# Editing a nanobody against a DUF2093 domain-containing protein

The target is a DUF2093 domain-containing protein from Alphaproteobacteria.

Target sequence: MNMHTPSTPLPGQAILHYGDGDYTVMRPGKFVICAISGKQVPLEALKYWNPRTQEAFAGPEEALQRWKSLPPLSAKG

Starting nanobody, numbered sequentially along the chain: QLQLVESGGGLVQAGGSMRLSCAASRNSNIFYMGWHRQAPGKQRELVAKIFMGRTSYADSVKGRFTISRDNTKNTVYLQMNSLKVEDTAVYYCAALGFYDTGAYWGQGTQVTVSS

Computed backbone of the complex, before any changes:
């Protein structure tokens, strides 16, 4: 059991599949990990995610940081 | 899926004014909206943005352009005054929202400033 490494889900860590405007629960849990900061984000506070990359974020600053590193998306999307 | 519709571009004389609009297809779930532009032969550049309620501008447009948001319509505007020929470009709207932070771009609207 490796509870403190990023390669193994932590106890209580959920695994979600992110969609446009919602998510489905793949593995039950209480939080996810921010892809930028590594911070635990309680599911009840989770508002920022990218369905294309399947990444969640702790806040708008982290989401914007990731966006700046991505190629522009189609305007029709 | 979030869709952005730009409008308001066209032909204008140097020294003139023009107002661009960008309407988002979804409500107030957007935390970032911005205007970017791409002049012929140049890279796309940020012109103005609203991020978490704070506005900012490229140096080349400060004092001439104003970005604003209509909170009731989920629409952002770019008021462009004292237009110059170098402002000629395709202007694109971009937005980031809650529950889908993948950025979306509008199709662009042409602004042509003639001397």
């Amino acid at each position: 059991m490796n509870m403190h490494t990023p390669s193994t889900p932590l106890p209580g860590q959920a695994i979600l599949h992110y969609g446009d405007g919602d998510y489905t629960v793949m593995r039950p849990g209480k939080f996810v990990i921010c892809a930028i900061s590594g911070k635990q984000v309680p599911l009840e506070a989770l508002k920022y995610w990218n369905p294309r990359t399947q990444e969640a974020f702790a806040g708008p600053e982290e989401a914007l940081q990731r966006w700046k590193s991505l190629p522009p998306l189609s305007a029709k999307g | 899926q979030l869709q952005l519709v730009e409008s308001g571009g066209g032909l204008v004389q140097a020294g003139g004014s023009m107002r661009l609009s960008c309407a988002a297809s979804r409500n107030s779930n957007i935390f970032y909206m911005g205007w970017h532009r791409q002049a012929p032969g140049k890279q796309r550049e940020l012109v103005a943005k609203i991020f978490m309620g704070r506005t900012s501008y490229a140096d080349s447009v400060k004092g001439r352009f104003t970005i604003s948001r209509d909170n009731t319509k989920n629409t952002v505007y770019l008021q462009m005054n004292s237009l110059k020929v170098e402002d000629t470009a395709v202007y694109y709207c971009a937005a980031l929202g809650f529950y889908d932070t993948g950025a979306y771009w509008g199709q662009g609207t042409q602004v042509t400033v003639s001397s």

Every structure and every effect on binding described here is computed, not measured.

## 1. Gly102→Asn

Should Gly102→Asn be adopted, the target is predicted to be held far more weakly. In the parent, here the starting nanobody, this CDR3 glycine only grazes target Asn50. The mutant cannot be placed reliably on the target, so contacts do not explain the loss. Possibly the loop, in this sequence context, needs glycine's small size or backbone freedom. The parent is kept.

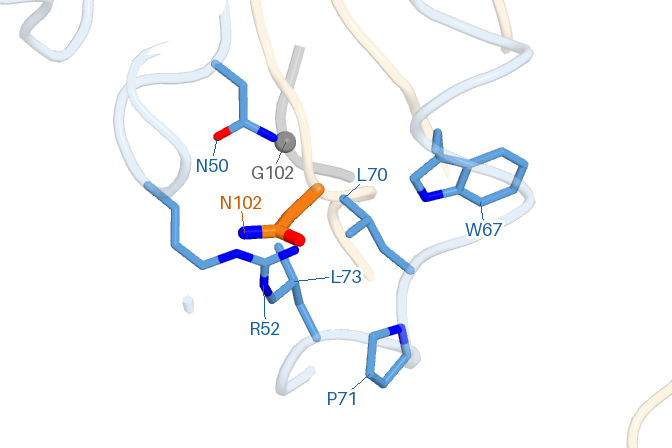
Gly102→Asn is laid onto the parent's pose, with the old residue gray, the new one orange and target residues, including Asn50, Arg52 and Trp67, blue. In every panel, a dashed line is a polar contact in that particular model; only those that persist from model to model count as bonds in the text.

## 2. Tyr32→Ile

Predicted affinity for the Tyr32→Ile mutant goes down. The parent's CDR1 tyrosine rests against Leu64 and Trp67 on a target helix, while the mutant's binding pose is uncertain. Isoleucine is hydrophobic but shorter and branched, and probably cannot cover these two residues as a flat ring does. Tyr32 stays.

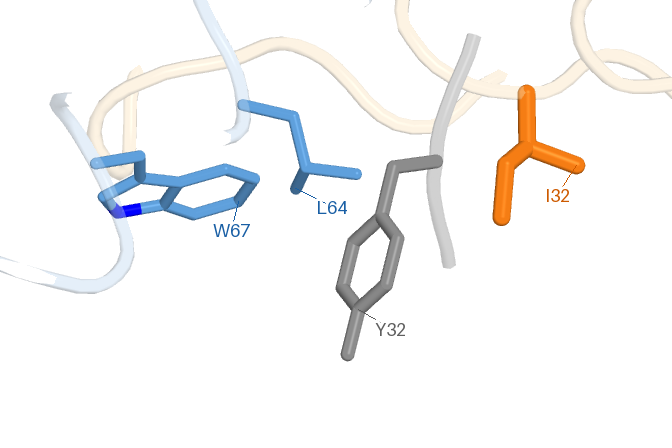
Tyr32→Ile is shown beside target Leu64 and Trp67.

## 3. Gly102→His

Against the parent, Gly102→His likely loses on binding by a wide margin. Glycine's glancing contact with target Asn50 gives way to a complex too uncertain to interpret. Two different side chains have now done badly here, which suggests a constraint on space or loop shape in this parent. The edit is dropped.

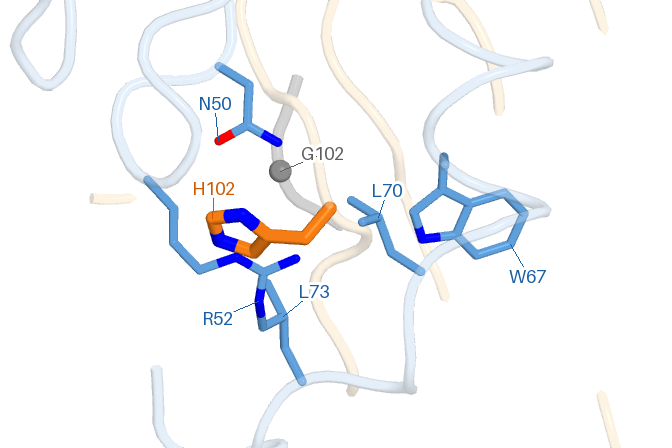
Gly102→His is overlaid on the parent's pose near target Asn50, Arg52 and Trp67.

## 4. Thr101→Gly

Thr101→Gly, when placed in the parent, shifts predicted binding sharply for the worse. This CDR3 threonine nestles against target Tyr48, Trp49 and Ala63, and it hydrogen-bonds to the backbone of Trp49 through both its own backbone and its side chain. The mutant has no dependable pose. Glycine removes the hydroxyl and the packing surface, and may also loosen a segment that pairs with the target's strand. Thr101 is retained.

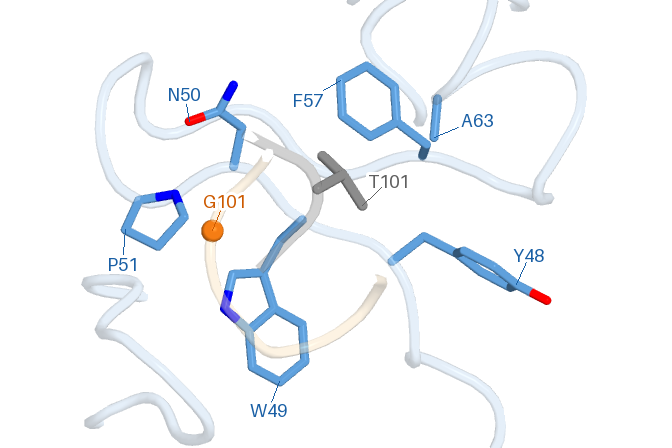
Thr101→Gly is superimposed on the parent's pose beside target Tyr48, Trp49 and Ala63.

## 5. Phe51→Tyr

If Phe51→Tyr is introduced into the binder, binding is expected to weaken greatly. The CDR2 phenylalanine lies against Pro60, Glu61 and Leu64 of the target helix. Tyrosine adds only a hydroxyl, yet the mutant's placement becomes unreliable. One plausible reading is that the ring tip has no room for a polar group, or no partner for it. Phe51 stays.

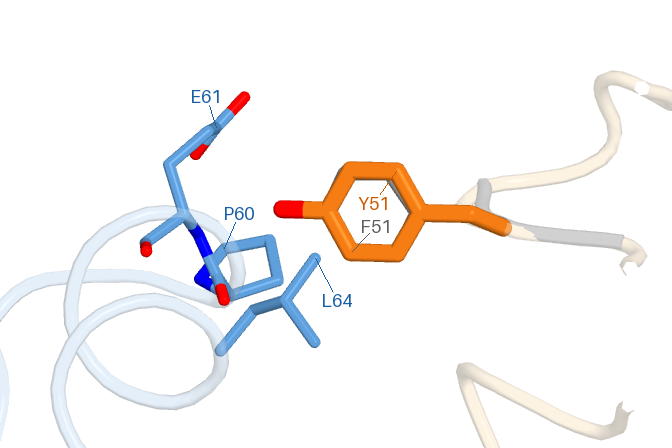
Phe51→Tyr is laid onto the parent's pose next to target Pro60, Glu61 and Leu64.

## 6. Asp100→Phe

Should Asp100→Phe be adopted, the modelled hold on the target weakens. This CDR3 aspartate touches target Pro51 and sits near target Asp20, another negative charge. Phenylalanine removes that pairing of like charges and lies against both residues. Relieving repulsion is apparently not enough, perhaps because a large nonpolar ring is a poor neighbor for a carboxylate. The parent is unchanged.

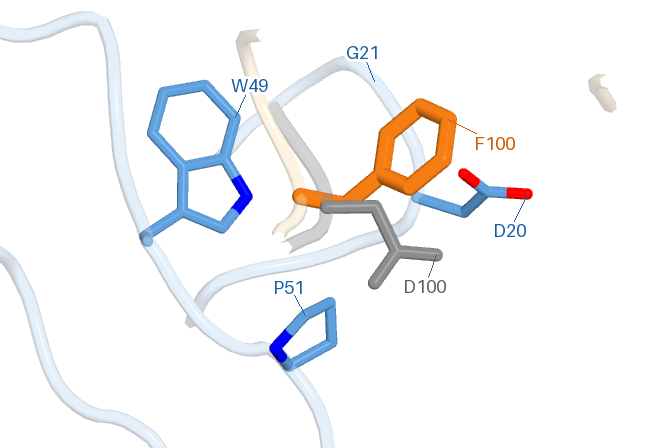
Asp100→Phe appears with target Asp20, Gly21, Trp49 and Pro51.

## 7. Leu96→Asn

Predicted affinity for the Leu96→Asn mutant falls. In the parent, this CDR3 leucine joins binder Tyr32 in covering target Leu64 and Trp67. No trustworthy pose emerges for the mutant. Asparagine has a roughly similar shape, so polarity is the likely problem: an amide is costly to bury against hydrophobic side chains. Leu96 is kept.

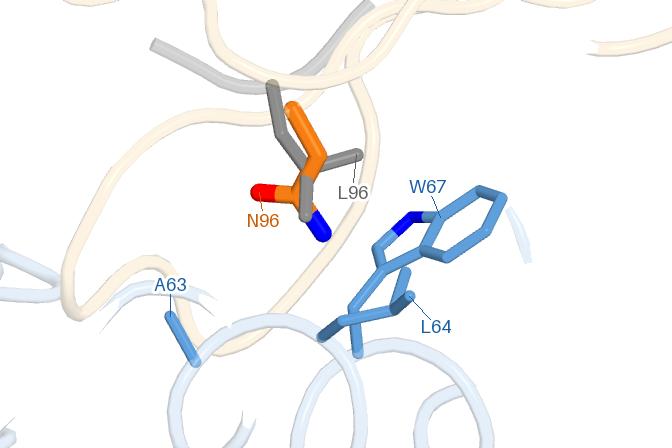
Leu96→Asn is overlaid on the parent's pose by target Ala63, Leu64 and Trp67.

## 8. Tyr32→Val

Against the parent, Tyr32→Val likely loses on binding. The ring that meets target Leu64 and Trp67 is removed again, and again the new contacts cannot be assigned with confidence. Valine and isoleucine together suggest that hydrophobicity alone is insufficient, and that this position needs tyrosine's reach or aromatic face. Tyrosine remains.

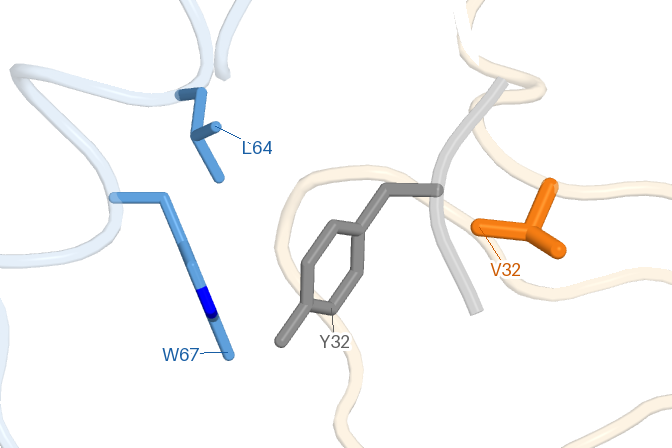
Tyr32→Val is drawn with target Leu64 and Trp67.

## 9. Ala103→Gly

Ala103→Gly, when placed in the parent, shifts predicted binding strongly for the better. The CDR3 alanine leans on target Trp67. Glycine gives up that contact, but its backbone hydrogen-bonds to target Arg52, and the backbone of neighboring binder Gly102 gains a hydrogen bond to target Trp67. Losing the methyl group probably lets the loop settle into a better-fitting shape. This mutant becomes the parent.

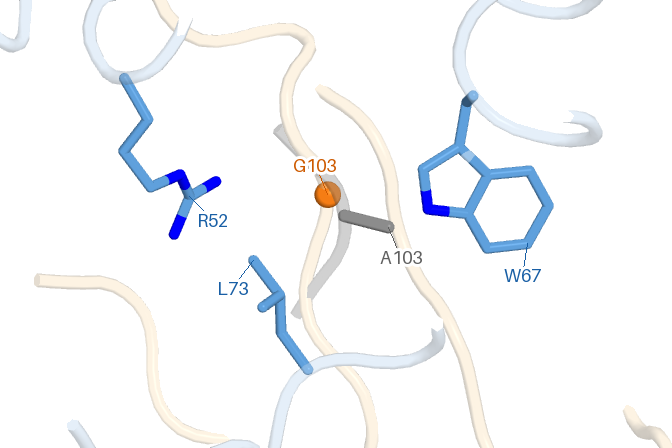
Ala103→Gly is shown among target Arg52, Trp67 and Leu73.

## 10. Tyr99→Gly

If Tyr99→Gly is introduced, binding is expected to stay about the same. This CDR3 tyrosine lies against target Gly21, Lys47 and Trp49, and its backbone hydrogen-bonds to the same residues. Glycine loses the packing but preserves those bonds, suggesting that the main chain does most of the work here. With no clear gain, the parent keeps Tyr99.

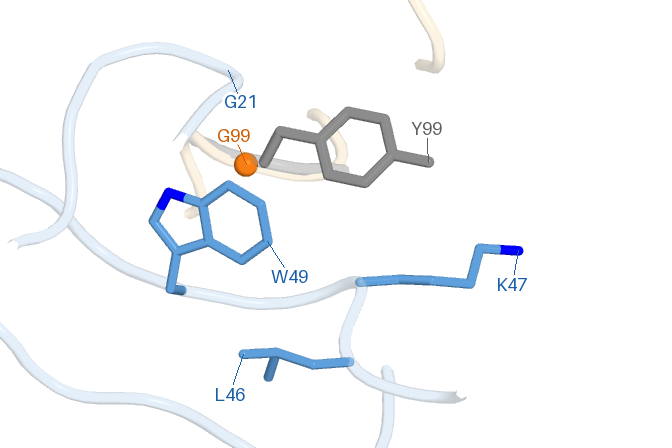
Tyr99→Gly appears beside target Gly21, Leu46, Lys47 and Trp49.

## 11. Ala94→Thr

Should Ala94→Thr be adopted, the target is predicted to be held more weakly. Both residues touch target Trp67 from the base of CDR3, so the contacts do not account for the difference. Threonine's branch or hydroxyl may be awkward so close to the indole ring. Ala94 stays.

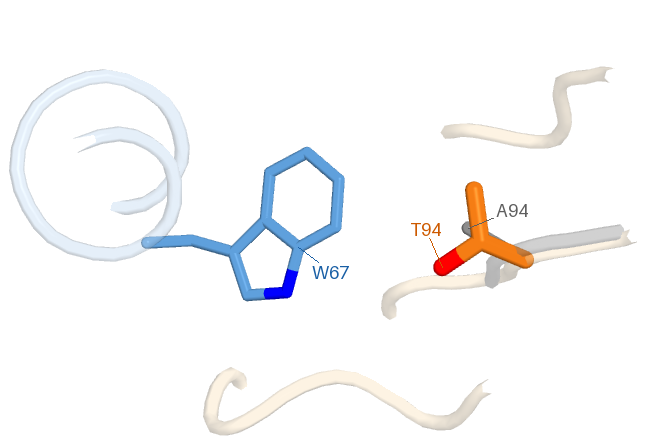
Ala94→Thr is drawn next to target Trp67.

## 12. Asp100→Asn

Predicted affinity for the Asp100→Asn mutant goes up. In the current parent, the aspartate forms a salt bridge with target Arg52 but still lies near the like charge of target Asp20. Asparagine forfeits the bridge, keeps the contact with target Pro51, and both touches and hydrogen-bonds to Asp20. Unlike phenylalanine, it replaces the repulsion with a polar partnership at nearly the same size, which probably explains the gain. Asn100 joins Gly103 in the parent.

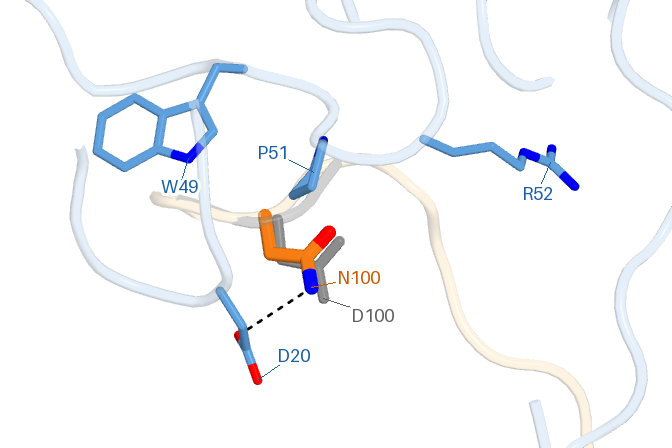
Asp100→Asn is shown with target Asp20, Trp49, Pro51 and Arg52.

## 13. Phe31→Leu

Against the parent, Phe31→Leu likely loses on binding. The CDR1 phenylalanine spans target Tyr48, on a strand, and target Pro60, on the helix. Leucine reaches only Tyr48, and binder Thr101 also loses its packing against target Trp49. The ring therefore seems to bridge two parts of the site while helping to seat CDR3. Phe31 is retained.

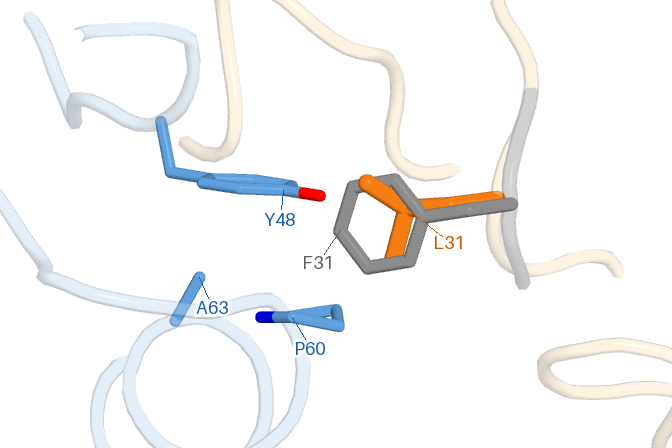
Phe31→Leu appears near target Tyr48, Pro60 and Ala63.

## 14. Gly102→Arg

Gly102→Arg, when placed in the parent, leaves predicted binding about where it was. Glycine's backbone hydrogen bond to target Trp67 disappears, and arginine merely brushes target Asn50, Pro51, Trp67 and Leu73. Tolerance of so large a residue suggests that the edited loop now has room for a side chain, although arginine finds no strong partner. The edit is not carried forward.

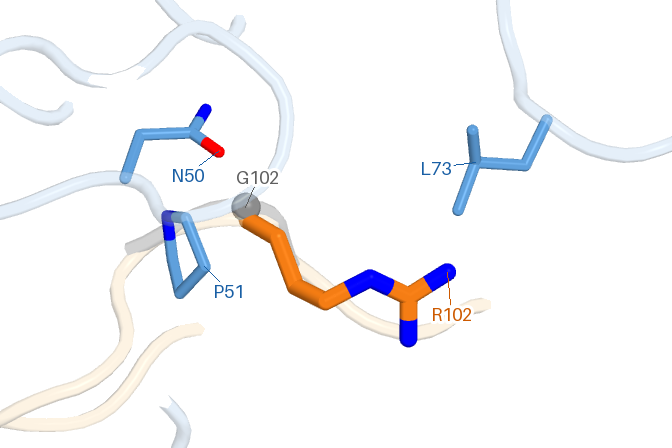
Gly102→Arg is drawn beside target Asn50, Pro51 and Leu73.

## 15. Gly102→Asp

If Gly102→Asp is introduced, binding is expected to improve. Aspartate preserves glycine's backbone hydrogen bond to target Trp67 and settles against target Asn50 and Arg52, forming a hydrogen bond with the first and a salt bridge with the second. Complementary charge plausibly separates it from arginine.

The similarly sized asparagine does very badly in mutant 1, but that parent lacks Gly103 and Asn100, so the contrast could reflect loop context as well as charge. Asp102 enters the parent.

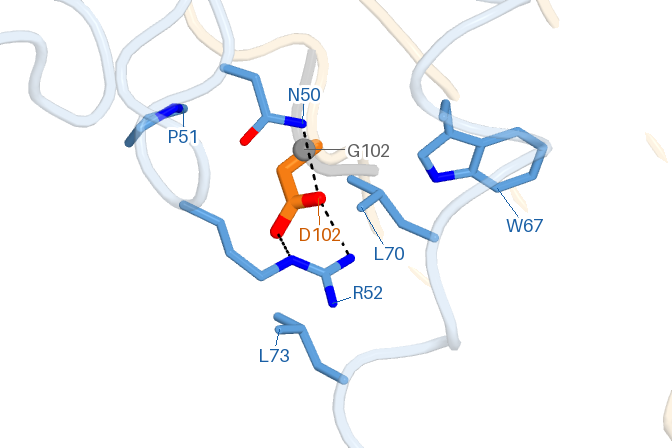
Gly102→Asp is shown among target Asn50, Pro51, Arg52 and Trp67.

## 16. Met52→Ile

Should Met52→Ile be adopted, the target is predicted to be held about equally tightly. At this CDR2 position, methionine and isoleucine both rest on target Pro60. The contact appears to accept either hydrophobic shape, and the parent keeps Met52.

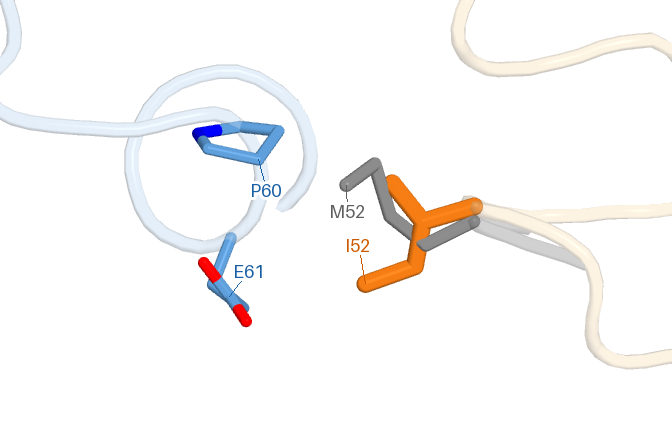
Met52→Ile appears beside target Pro60 and Glu61.

## The resulting design

The best design carries Asp100→Asn + Gly102→Asp + Ala103→Gly, all in CDR3. Its interface is modelled with confidence, and its predicted binding is far better than that of the starting nanobody.

Final sequence: QLQLVESGGGLVQAGGSMRLSCAASRNSNIFYMGWHRQAPGKQRELVAKIFMGRTSYADSVKGRFTISRDNTKNTVYLQMNSLKVEDTAVYYCAALGFYNTDGYWGQGTQVTVSS

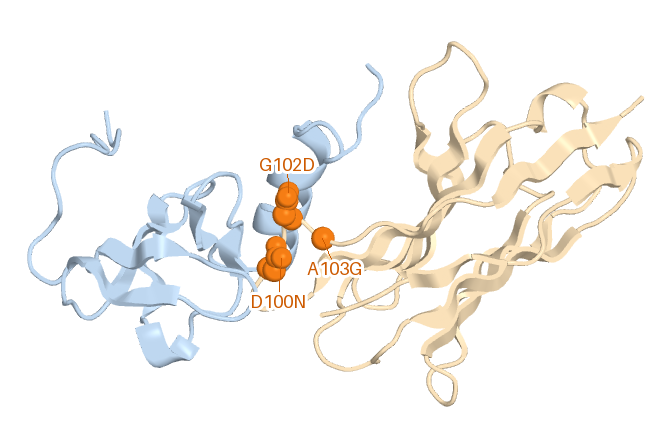
The final complex is shown with the target pale blue, the binder pale orange and the side chains that differ from the start as orange spheres.

In this complex, binder Tyr104 also hydrogen-bonds to target Asp20. The bond from binder Gly103 to target Arg52 is no longer seen, which fits the idea that this glycine matters mainly for loop shape.

## What this target wants from a binder

The predictions favor a closely fitted hydrophobic cover over target Pro60, Leu64 and Trp67, extending to Tyr48. On the binder, that means aromatic rings at Phe31, Tyr32 and Phe51, a nonpolar Leu96 and a small Ala94. They disfavor aliphatic replacements at 31 and 32, an added hydroxyl at 51, threonine at 94 and an amide at 96. Binder position 52 accepts methionine or isoleucine.

Along target Lys47 to Trp49, the predictions favor backbone pairing with CDR3. Binder position 99 can do this without its side chain, whereas Thr101 is best left intact.

Around target Asp20, Asn50 and Arg52, they favor a neutral hydrogen-bonding residue at binder position 100, glycine at 103 and, with those in place, aspartate at 102. The choices to avoid are a negative charge or a bulky nonpolar ring facing target Asp20, and asparagine or histidine at 102 in the unedited loop.